Mutating a minibinder against a Pseudomonas LprI family protein

The target is a lysozyme inhibitor LprI family protein from Pseudomonas: MKKILFFAISFALLTQTAYSETGSNSNIDCSIQVDSQGIYECAKKKAKIADKILNEEYRNLKRRISSNYRGEPKLKEDTLKNLANSQNTWIKLRDSNCSLESIEIEKGTQAFETTNNNCIADESQKRTLYLKKLQPVLQ

The starting binder: NDFFNQEGLSGEAKIYLSAVPMLDDEDDIGFLLDMVKEDKDLSTQEKIIVAQEIYQKTKDPKIKARVEAYIQELLSQ

Folding the sequences together gives this model.
């Protein structure tokens, strides 16, 4: 149904792209933020950065596997599939566990988002460390 | 990177060191410094090492000033 792009109108109305960049000052020093708005913004930014670092480490690991097993296409394929499944399952677990840690805080509040984002940041840093430790084994 | 291959570097320090060259957005570089300052698993020496790499990476004079102030604070302890 290529000519029925009224779903594309819905995508064009997606304000998600407009509000994804409404963040505060890019050079906030989070070590000195003491009010609730600053604490909320810093937790959100830390979760974003920790997730970005994790995704880059995941890509680095995929590249290393592809290079190390280029002469063994079956092993490469199986290893990359296992890694992708492990990562996708872990992301779901992270998000569920962070929701559980925030369960007594009302959803839609800054207190909820702060607790949830701090949890995401911490868990993402732990996962990044795990993926870096895998690299020596897979070399 | 033999300069960073000091014995006893924690896994956390190695994460930050490998992340520095990957960040091109000055906002992200500034928040990496904040993450270093708050990380309880980094030693004082590890914080200095990572902060020095952030200093070399950033082009933002405000971030350079923050890094300099932070390193001086750590050295005075």
């Amino acid at each position: 149904m290529k000519k029925i792009l009224f779903f594309a109108i819905s995508f064009a109305l997606l304000t998600q792209t407009a509000y994804s960049e409404t963040g505060s000052n890019s050079n906030i020093d989070c070590s000195i933020q003491v009010d609730s708005q600053g604490i909320y913004e810093c937790a959100k930014k830390k979760a974003k950065i920790a997730d970005k670092i994790l995704n880059e480490e995941y890509r680095n690991l995929k590249r290393r596997i592809s290079s190390n097993y280029r002469g063994e296409p079956k092993l490469k394929e199986d290893t990359l599939k296992n890694l992708a499944n492990s990562q996708n399952t872990w992301i779901k677990l992270r998000d569920s566990n962070c929701s559980l840690e925030s369960i007594e805080i009302e959803k839609g509040t800054q207190a909820f988002e702060t607790t949830n984002n701090n949890c995401i940041a911490d868990e993402s840093q732990k996962r990044t460390l795990y993926l870096k430790k895998l690299q020596p084994v897979l070399q | 990177n033999d300069f960073f291959n000091q014995e006893g570097l924690s896994g956390e320090a190695k994460i930050y060191l490998s992340a520095v060259p990957m960040l091109d957005d000055e906002d992200d570089i500034g928040f990496l410094l904040d993450m270093v300052k708050e990380d309880k698993d980094l030693s004082t020496q590890e914080k200095i090492i990572v902060a020095q790499e952030i200093y070399q990476k950033t082009k933002d004079p405000k971030i350079k000033a923050r890094v300099e102030a932070y390193i001086q604070e750590l050295l005075s302890q």

All structures and binding outcomes here are computed predictions, not measurements.

The first mutant carries p.Ile15Ala and p.Asp27Glu. In the starting binder, our initial reference, Ile15 packs against target Thr128, Leu129 and Lys132, and Asp27 forms a salt bridge with target Lys45. Under these mutations, the interface is predicted to become far weaker, and the reference stays. The mutant cannot be placed reliably on the target. Alanine probably gives up important nonpolar packing, though the longer acid at 27 may share the blame.

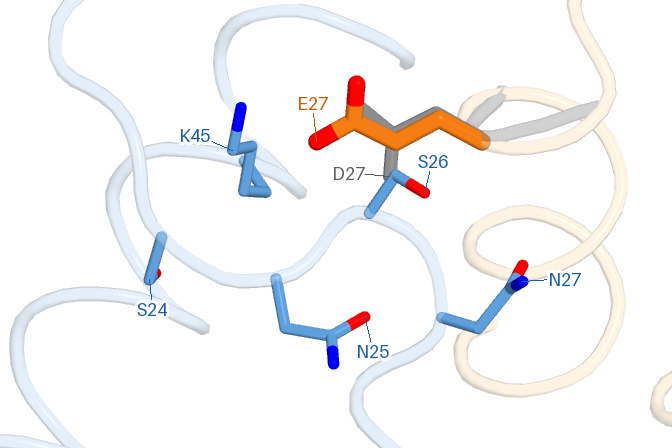
p.Asp27Glu laid onto the reference pose near target Ser26, Asn27 and Lys45, with the old side chain gray, the new one orange and target residues blue. Throughout, dashed lines are the polar contacts of just the one model drawn; the description keeps to bonds found in a majority of the models.

Next come p.Asp34Ser and p.Lys62Glu. Binder Asp34 hydrogen-bonds to the backbone of target Cys30 but lies against the like-charged target Asp29, while Lys62 has no steady contact. If the pair goes ahead, the reference is predicted to be outperformed, so both are kept. The pose shifts: Ser34 bonds to the backbone of target Ile28 and Cys30, Glu62 grazes target Asn27, and binder Glu38 reaches target Cys30. Relief of charge repulsion is the likely reason, although neither mutation is tested alone.

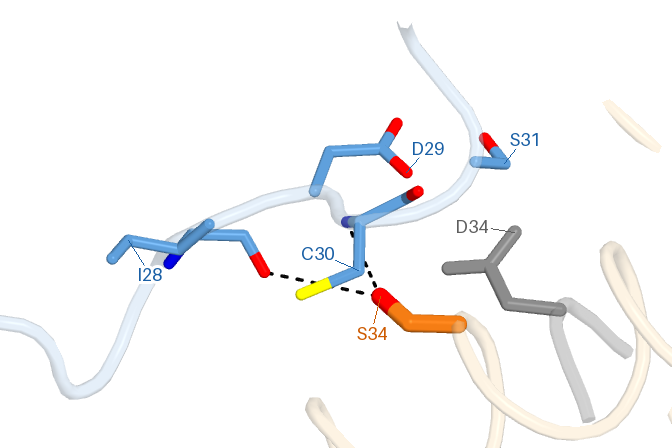
p.Asp34Ser with target Ile28, Asp29, Cys30 and Ser31.

In helix 3, p.Phe31Ile replaces a ring that rests on target Cys30, Cys42, Lys45, Lys46 and Ile49. The predicted effect on binding is favorable, and the mutant becomes the reference. Ile31 leaves the cysteines but keeps the rest of that patch. Binder Ser34 trades its bond to target Ile28 for one to Asp29, Glu38 forms a salt bridge with target Lys46, and Glu62 hydrogen-bonds to target Asn27. An aliphatic side chain seems to let its polar neighbours settle better than the rigid ring does.

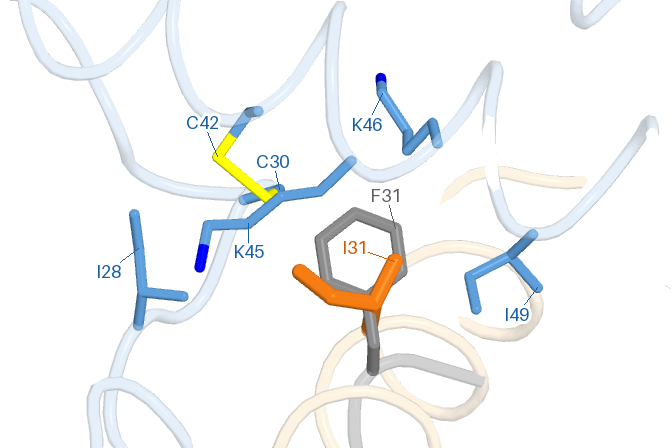
p.Phe31Ile with target Cys30, Cys42, Lys45, Lys46 and Ile49.

Another mutant combines p.Lys14Trp and p.Asp28Val. Binder Lys14 only brushes target Lys132, whereas Asp28 packs against target Ile49 and forms a salt bridge with Lys52. With these mutations, the modelled interface becomes much weaker, and both are dropped. No dependable pose emerges. Valine cannot pair with the lysine and is a poor helix former, but the bulky tryptophan could also be responsible.

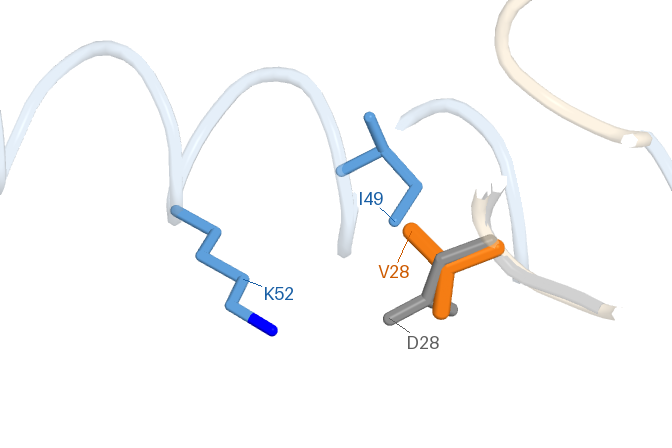
p.Asp28Val laid onto the reference pose beside target Ile49 and Lys52.

The mutation p.Glu26Lys reverses the charge of a binder residue in faint contact with target Ser26. The mutant is expected to roughly match the reference as a binder, and is not kept. Lys26 merely skims target Ser26 and Asn27, so the position is probably too peripheral for its charge to matter.

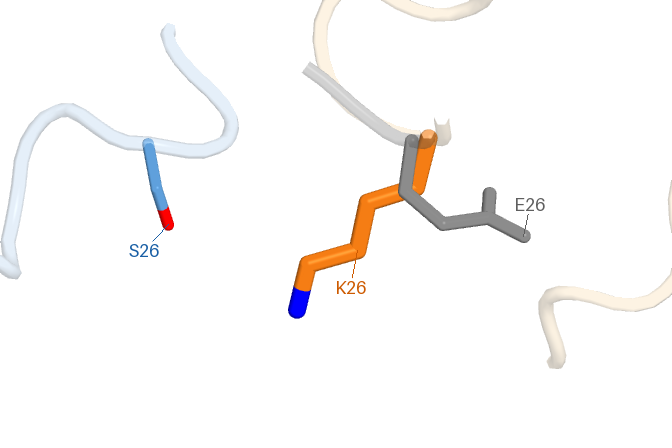
p.Glu26Lys beside target Ser26.

The pair p.Gly11Asp and p.Gln45Glu adds acids to helices 2 and 4. Binder Gly11 hardly reaches target Leu129, and Gln45 has no lasting contact. The computed effect on binding is favorable, and both enter the reference. Asp11 lies against target Lys132 and Lys133, while Glu45 stays clear. Binder Met35 gains target Ala50, though Ser18 loses a hydrogen bond to target Lys132 and Glu38 leaves target Ser31. An acid plausibly suits the lysines, and replacing glycine may steady the helix, but the contribution of Glu45 cannot be separated.

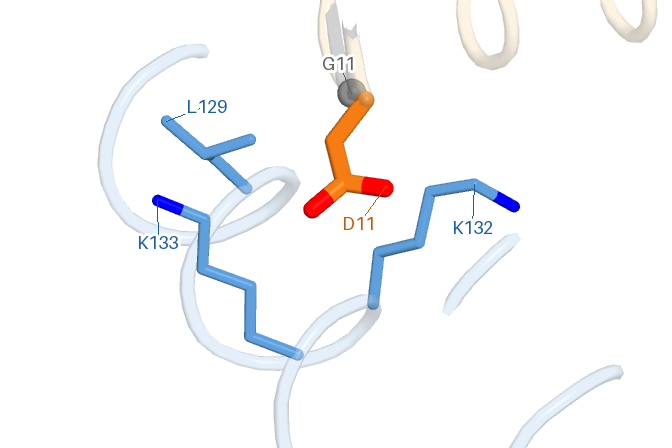
p.Gly11Asp with target Leu129, Lys132 and Lys133, the old binder laid onto the new pose.

With p.Glu26His and p.Glu62Leu, the binder changes at Glu26, now without a steady contact, and at Glu62, which hydrogen-bonds to target Asn27. The interface is predicted to become neither stronger nor weaker, and the reference stands. His26 bonds to target Ser26, Leu62 only packs against target Asn27, and binder Arg66 picks up that residue's backbone. The gains may offset the lost bond, or these contacts may simply count for little.

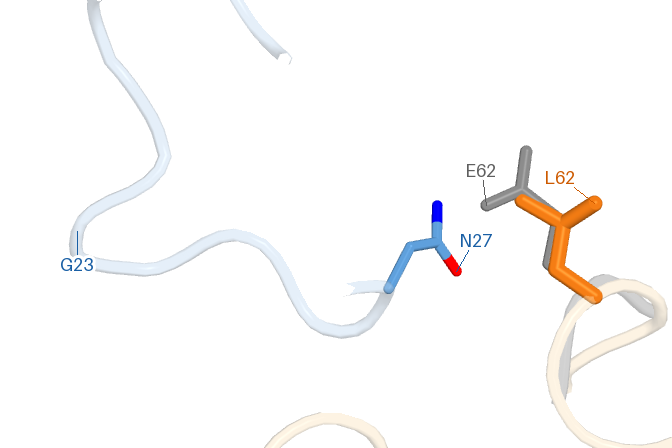
p.Glu62Leu with target Gly23 and Asn27.

The following mutant has p.Pro21Glu and p.Asp39Asn. Binder Pro21, in helix 2, makes no steady contact, and loop residue Asp39 just grazes target Gln125. In the prediction, this mutant outperforms the reference, and so replaces it. The pose shifts, yet neither new side chain holds the target, so contacts do not explain the gain. Removing a proline may regularize the helix, and the added charge there may suit the lysine-rich site.

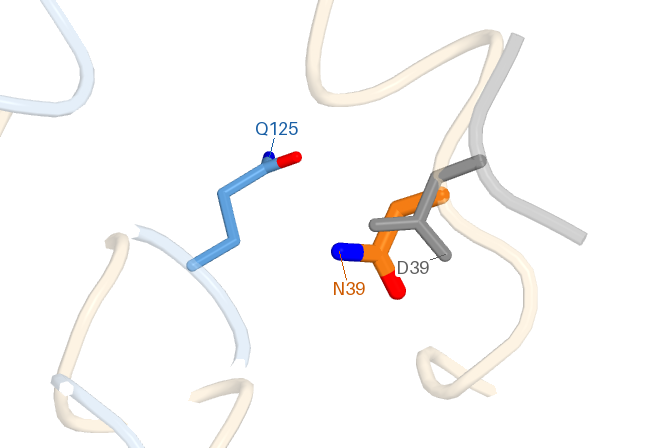
p.Asp39Asn near target Gln125.

Both p.Ile31Met and p.Ser34Gln lengthen side chains on helix 3. Binder Ile31 sits on target Lys45, Lys46 and Ile49, and Ser34 bonds to the backbone of target Cys30. The predicted effect on binding is neutral, and neither is adopted. Met31 extends to target Cys30, while Gln34 packs against target Cys30 and Ser31 without the backbone bond. Binder Lys37 loses its bond to target Ser31, and Ile63 leaves target Asn27. Extra packing appears to balance the losses, with 31 still aliphatic and 34 still uncharged.

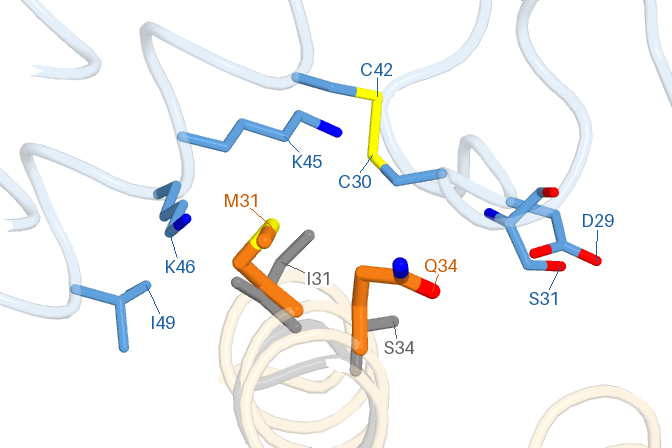
p.Ile31Met and p.Ser34Gln with target Cys30, Ser31, Lys45, Lys46 and Ile49.

The mutations p.Ile31Val and p.Glu62Asp shorten the binder's Ile31, on that same patch, and Glu62, the partner of target Asn27. Under them, the computed interface is about as strong as before, so the reference is retained. Val31 still covers target Lys45, Lys46 and Ile49, while Asp62 scarcely reaches target Asn27. Valine is apparently large enough, and the hydrogen bond from 62 looks dispensable.

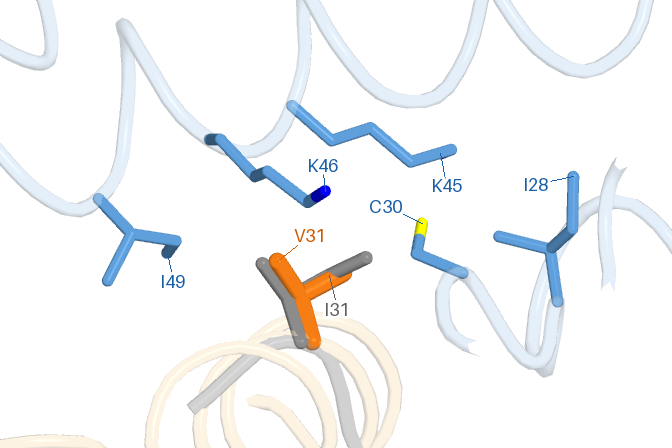
p.Ile31Val with target Lys45, Lys46 and Ile49.

In the mutant with p.Gln52Met and p.Glu62Asn, binder Gln52 starts without a steady contact and Glu62 with its bond to target Asn27. If these go ahead, the reference is expected to be matched, and it stays. Met52 remains off the interface, and Asn62 rests on target Asn27 without bonding. Binder Glu38 and Asp60 gain bonds to target Ser31 and Ser26, while Met35 leaves target Ala50 and Ile63 leaves Asn27. The loop contacts seem to rearrange at little cost.

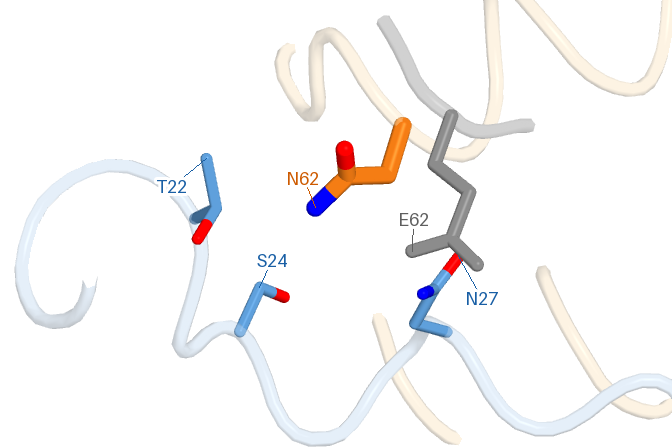
p.Glu62Asn with target Thr22, Ser24 and Asn27.

Next are p.Glu7Phe and p.Met35Gln. Binder Glu7 lies in a loop with no stable contact, and Met35 packs against target Lys46, Ile49 and Ala50. The predicted effect on binding is unfavorable, and both are discarded. Phe7 finds no partner, and Gln35 keeps only target Ile49. Binder Asp27 gains packing on target Lys45, but Tyr16 loses its hydrogen bond to target Gln125. A polar amide on a nonpolar patch is the likelier cause, although Phe7 is not cleared.

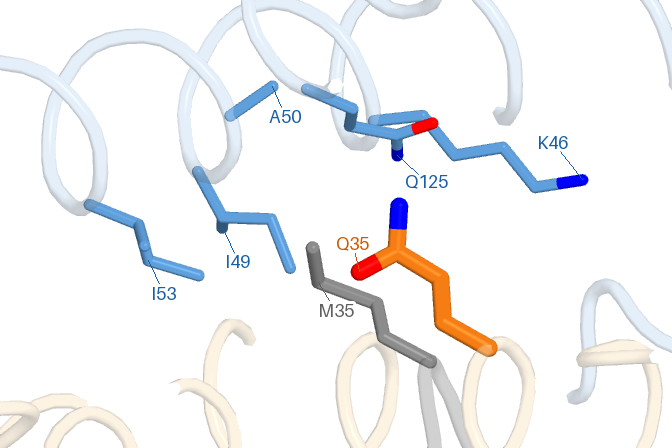
p.Met35Gln with target Lys46, Ile49, Ala50, Ile53 and Gln125.

The mutations p.Phe4Tyr and p.Gln52Arg alter two binder residues that have no consistent contact. The modelled interface becomes neither stronger nor weaker, leaving the reference in place. Tyr4 reaches target Asn60, Arg52 stays clear, and binder Ile63 slips off target Asn27. These exchanges at the rim probably bury too little surface to matter.

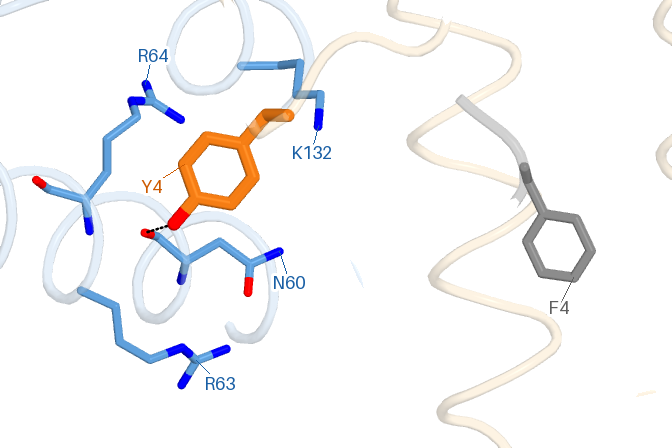
p.Phe4Tyr with target Asn60, Arg63, Arg64 and Lys132, the old binder laid onto the new pose.

Another pairing is p.Met22Tyr with p.Asp27Thr. Binder Met22 lies across target Lys52, Ile53 and Glu56, and Asp27 now rests on target Ser26. The mutant is predicted to bind about as well as the reference, and is set aside. Tyr22 keeps target Ile53 and Glu56, Thr27 only brushes target Ser26, and binder Glu62 adds packing on target Asn27. A ring can apparently stand in for methionine, and 27 seems not to need an acid in this pose.

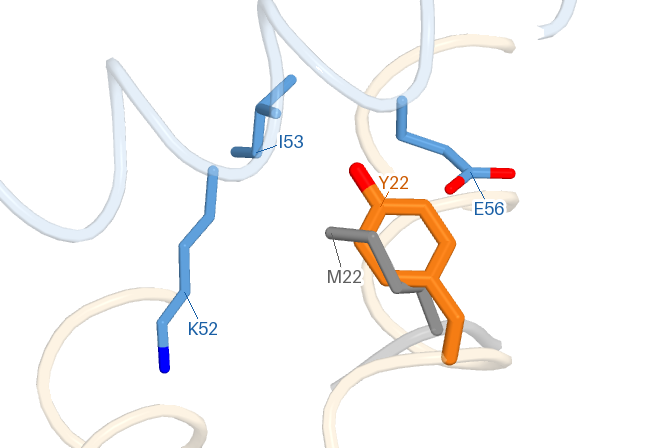
p.Met22Tyr with target Lys52, Ile53 and Glu56.

With p.Glu12Asn and p.Leu32Tyr, the changes fall on binder residues that lightly touch target Leu129 and Ile53, respectively. The computed effect on binding is unfavorable, and the reference is unchanged. Asn12 stays marginal and Tyr32 packs against target Ile53, so the contacts do not account for the decline. Tyrosine may crowd the binder's own core, or asparagine may weaken helix 2 and its attraction to the target's lysines.

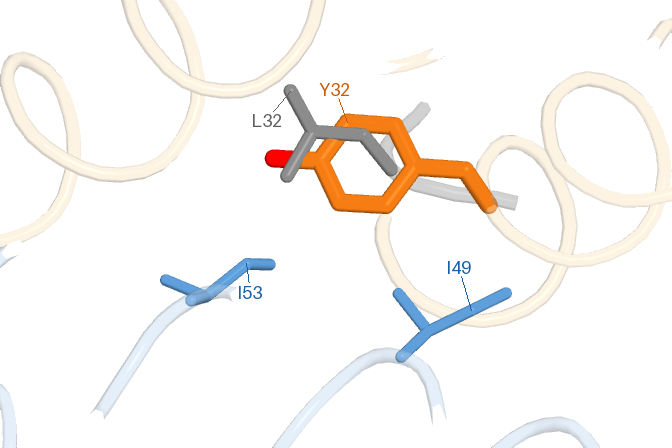
p.Leu32Tyr with target Ile49 and Ile53.

In helix 5, p.Glu62Asn is combined with p.Arg66Lys. Binder Glu62 bonds to target Asn27, and Arg66 forms a salt bridge with target Asp29. Under this pair, the predicted interface keeps about the same strength, and neither mutation is retained. Asn62 only grazes target Asn27, and Lys66 gives up the bridge for a bond to that residue's backbone. Binder Glu38 gains target Ser31 as Lys37 loses its bond there, and Met35 leaves target Ala50. Polar contacts on this loop again look interchangeable.

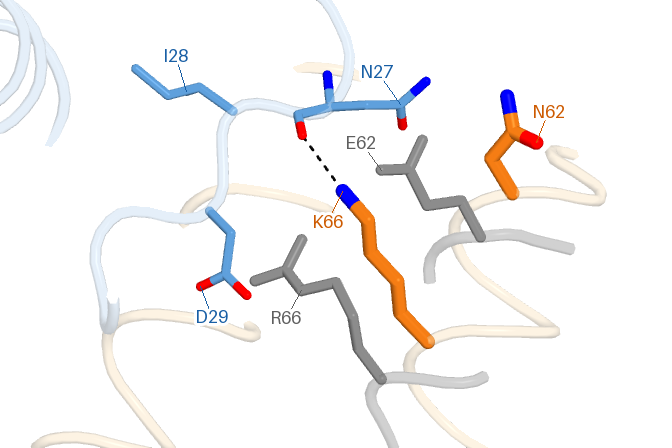
p.Arg66Lys and p.Glu62Asn with target Asn27, Ile28 and Asp29.

The best design overall carries p.Gly11Asp, p.Pro21Glu, p.Phe31Ile, p.Asp34Ser, p.Asp39Asn, p.Gln45Glu and p.Lys62Glu. It is predicted to bind far better than the starting binder, with a confidently modelled interface.

Its sequence is: NDFFNQEGLSDEAKIYLSAVEMLDDEDDIGILLSMVKENKDLSTEEKIIVAQEIYQKTKDPEIKARVEAYIQELLSQ

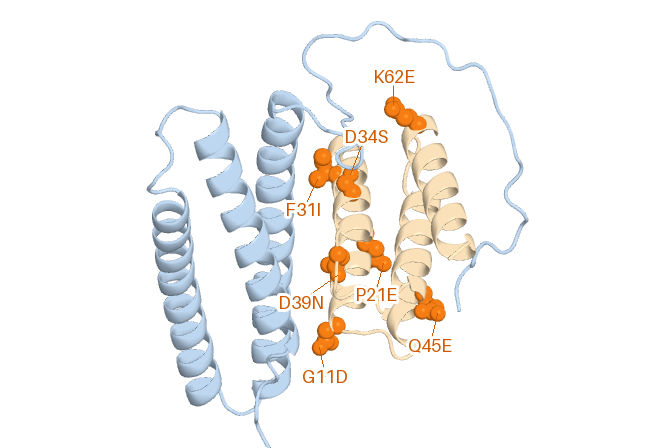
The final complex, with the target pale blue, the binder pale orange and side chains that differ from the start as orange spheres.

Against this target, the predictions favor nonpolar packing from binder helices 2 and 3, edged with acids facing the target's lysines. Binder Ile15 covers target Thr128, Leu129 and Lys132, Ala19 and Met22 cover target Ile53, and Ile31 and Met35 cover the patch around target Ile49. Position 31 favors an aliphatic residue over phenylalanine, the only gain traced to a single mutation; valine and methionine also appear acceptable. Binder Asp11, Asp28 and Glu38 face target Lys132, Lys52 and Lys46, respectively, and Tyr16 bonds to target Gln125.

Along the target loop from Ser26 to Ser31, the predictions favor an uncharged polar residue at binder position 34 over an aspartate next to target Asp29. They tolerate variety at binder positions 26 and 62, and lysine at 66, while 4 and 52 offer little. They argue for caution over shrinking Ile15, removing the acid at 28, making 35 polar, putting bulky rings at 14 or 32, or restoring proline at 21. Each of those warnings comes from a double mutant, so the partner mutation may be responsible.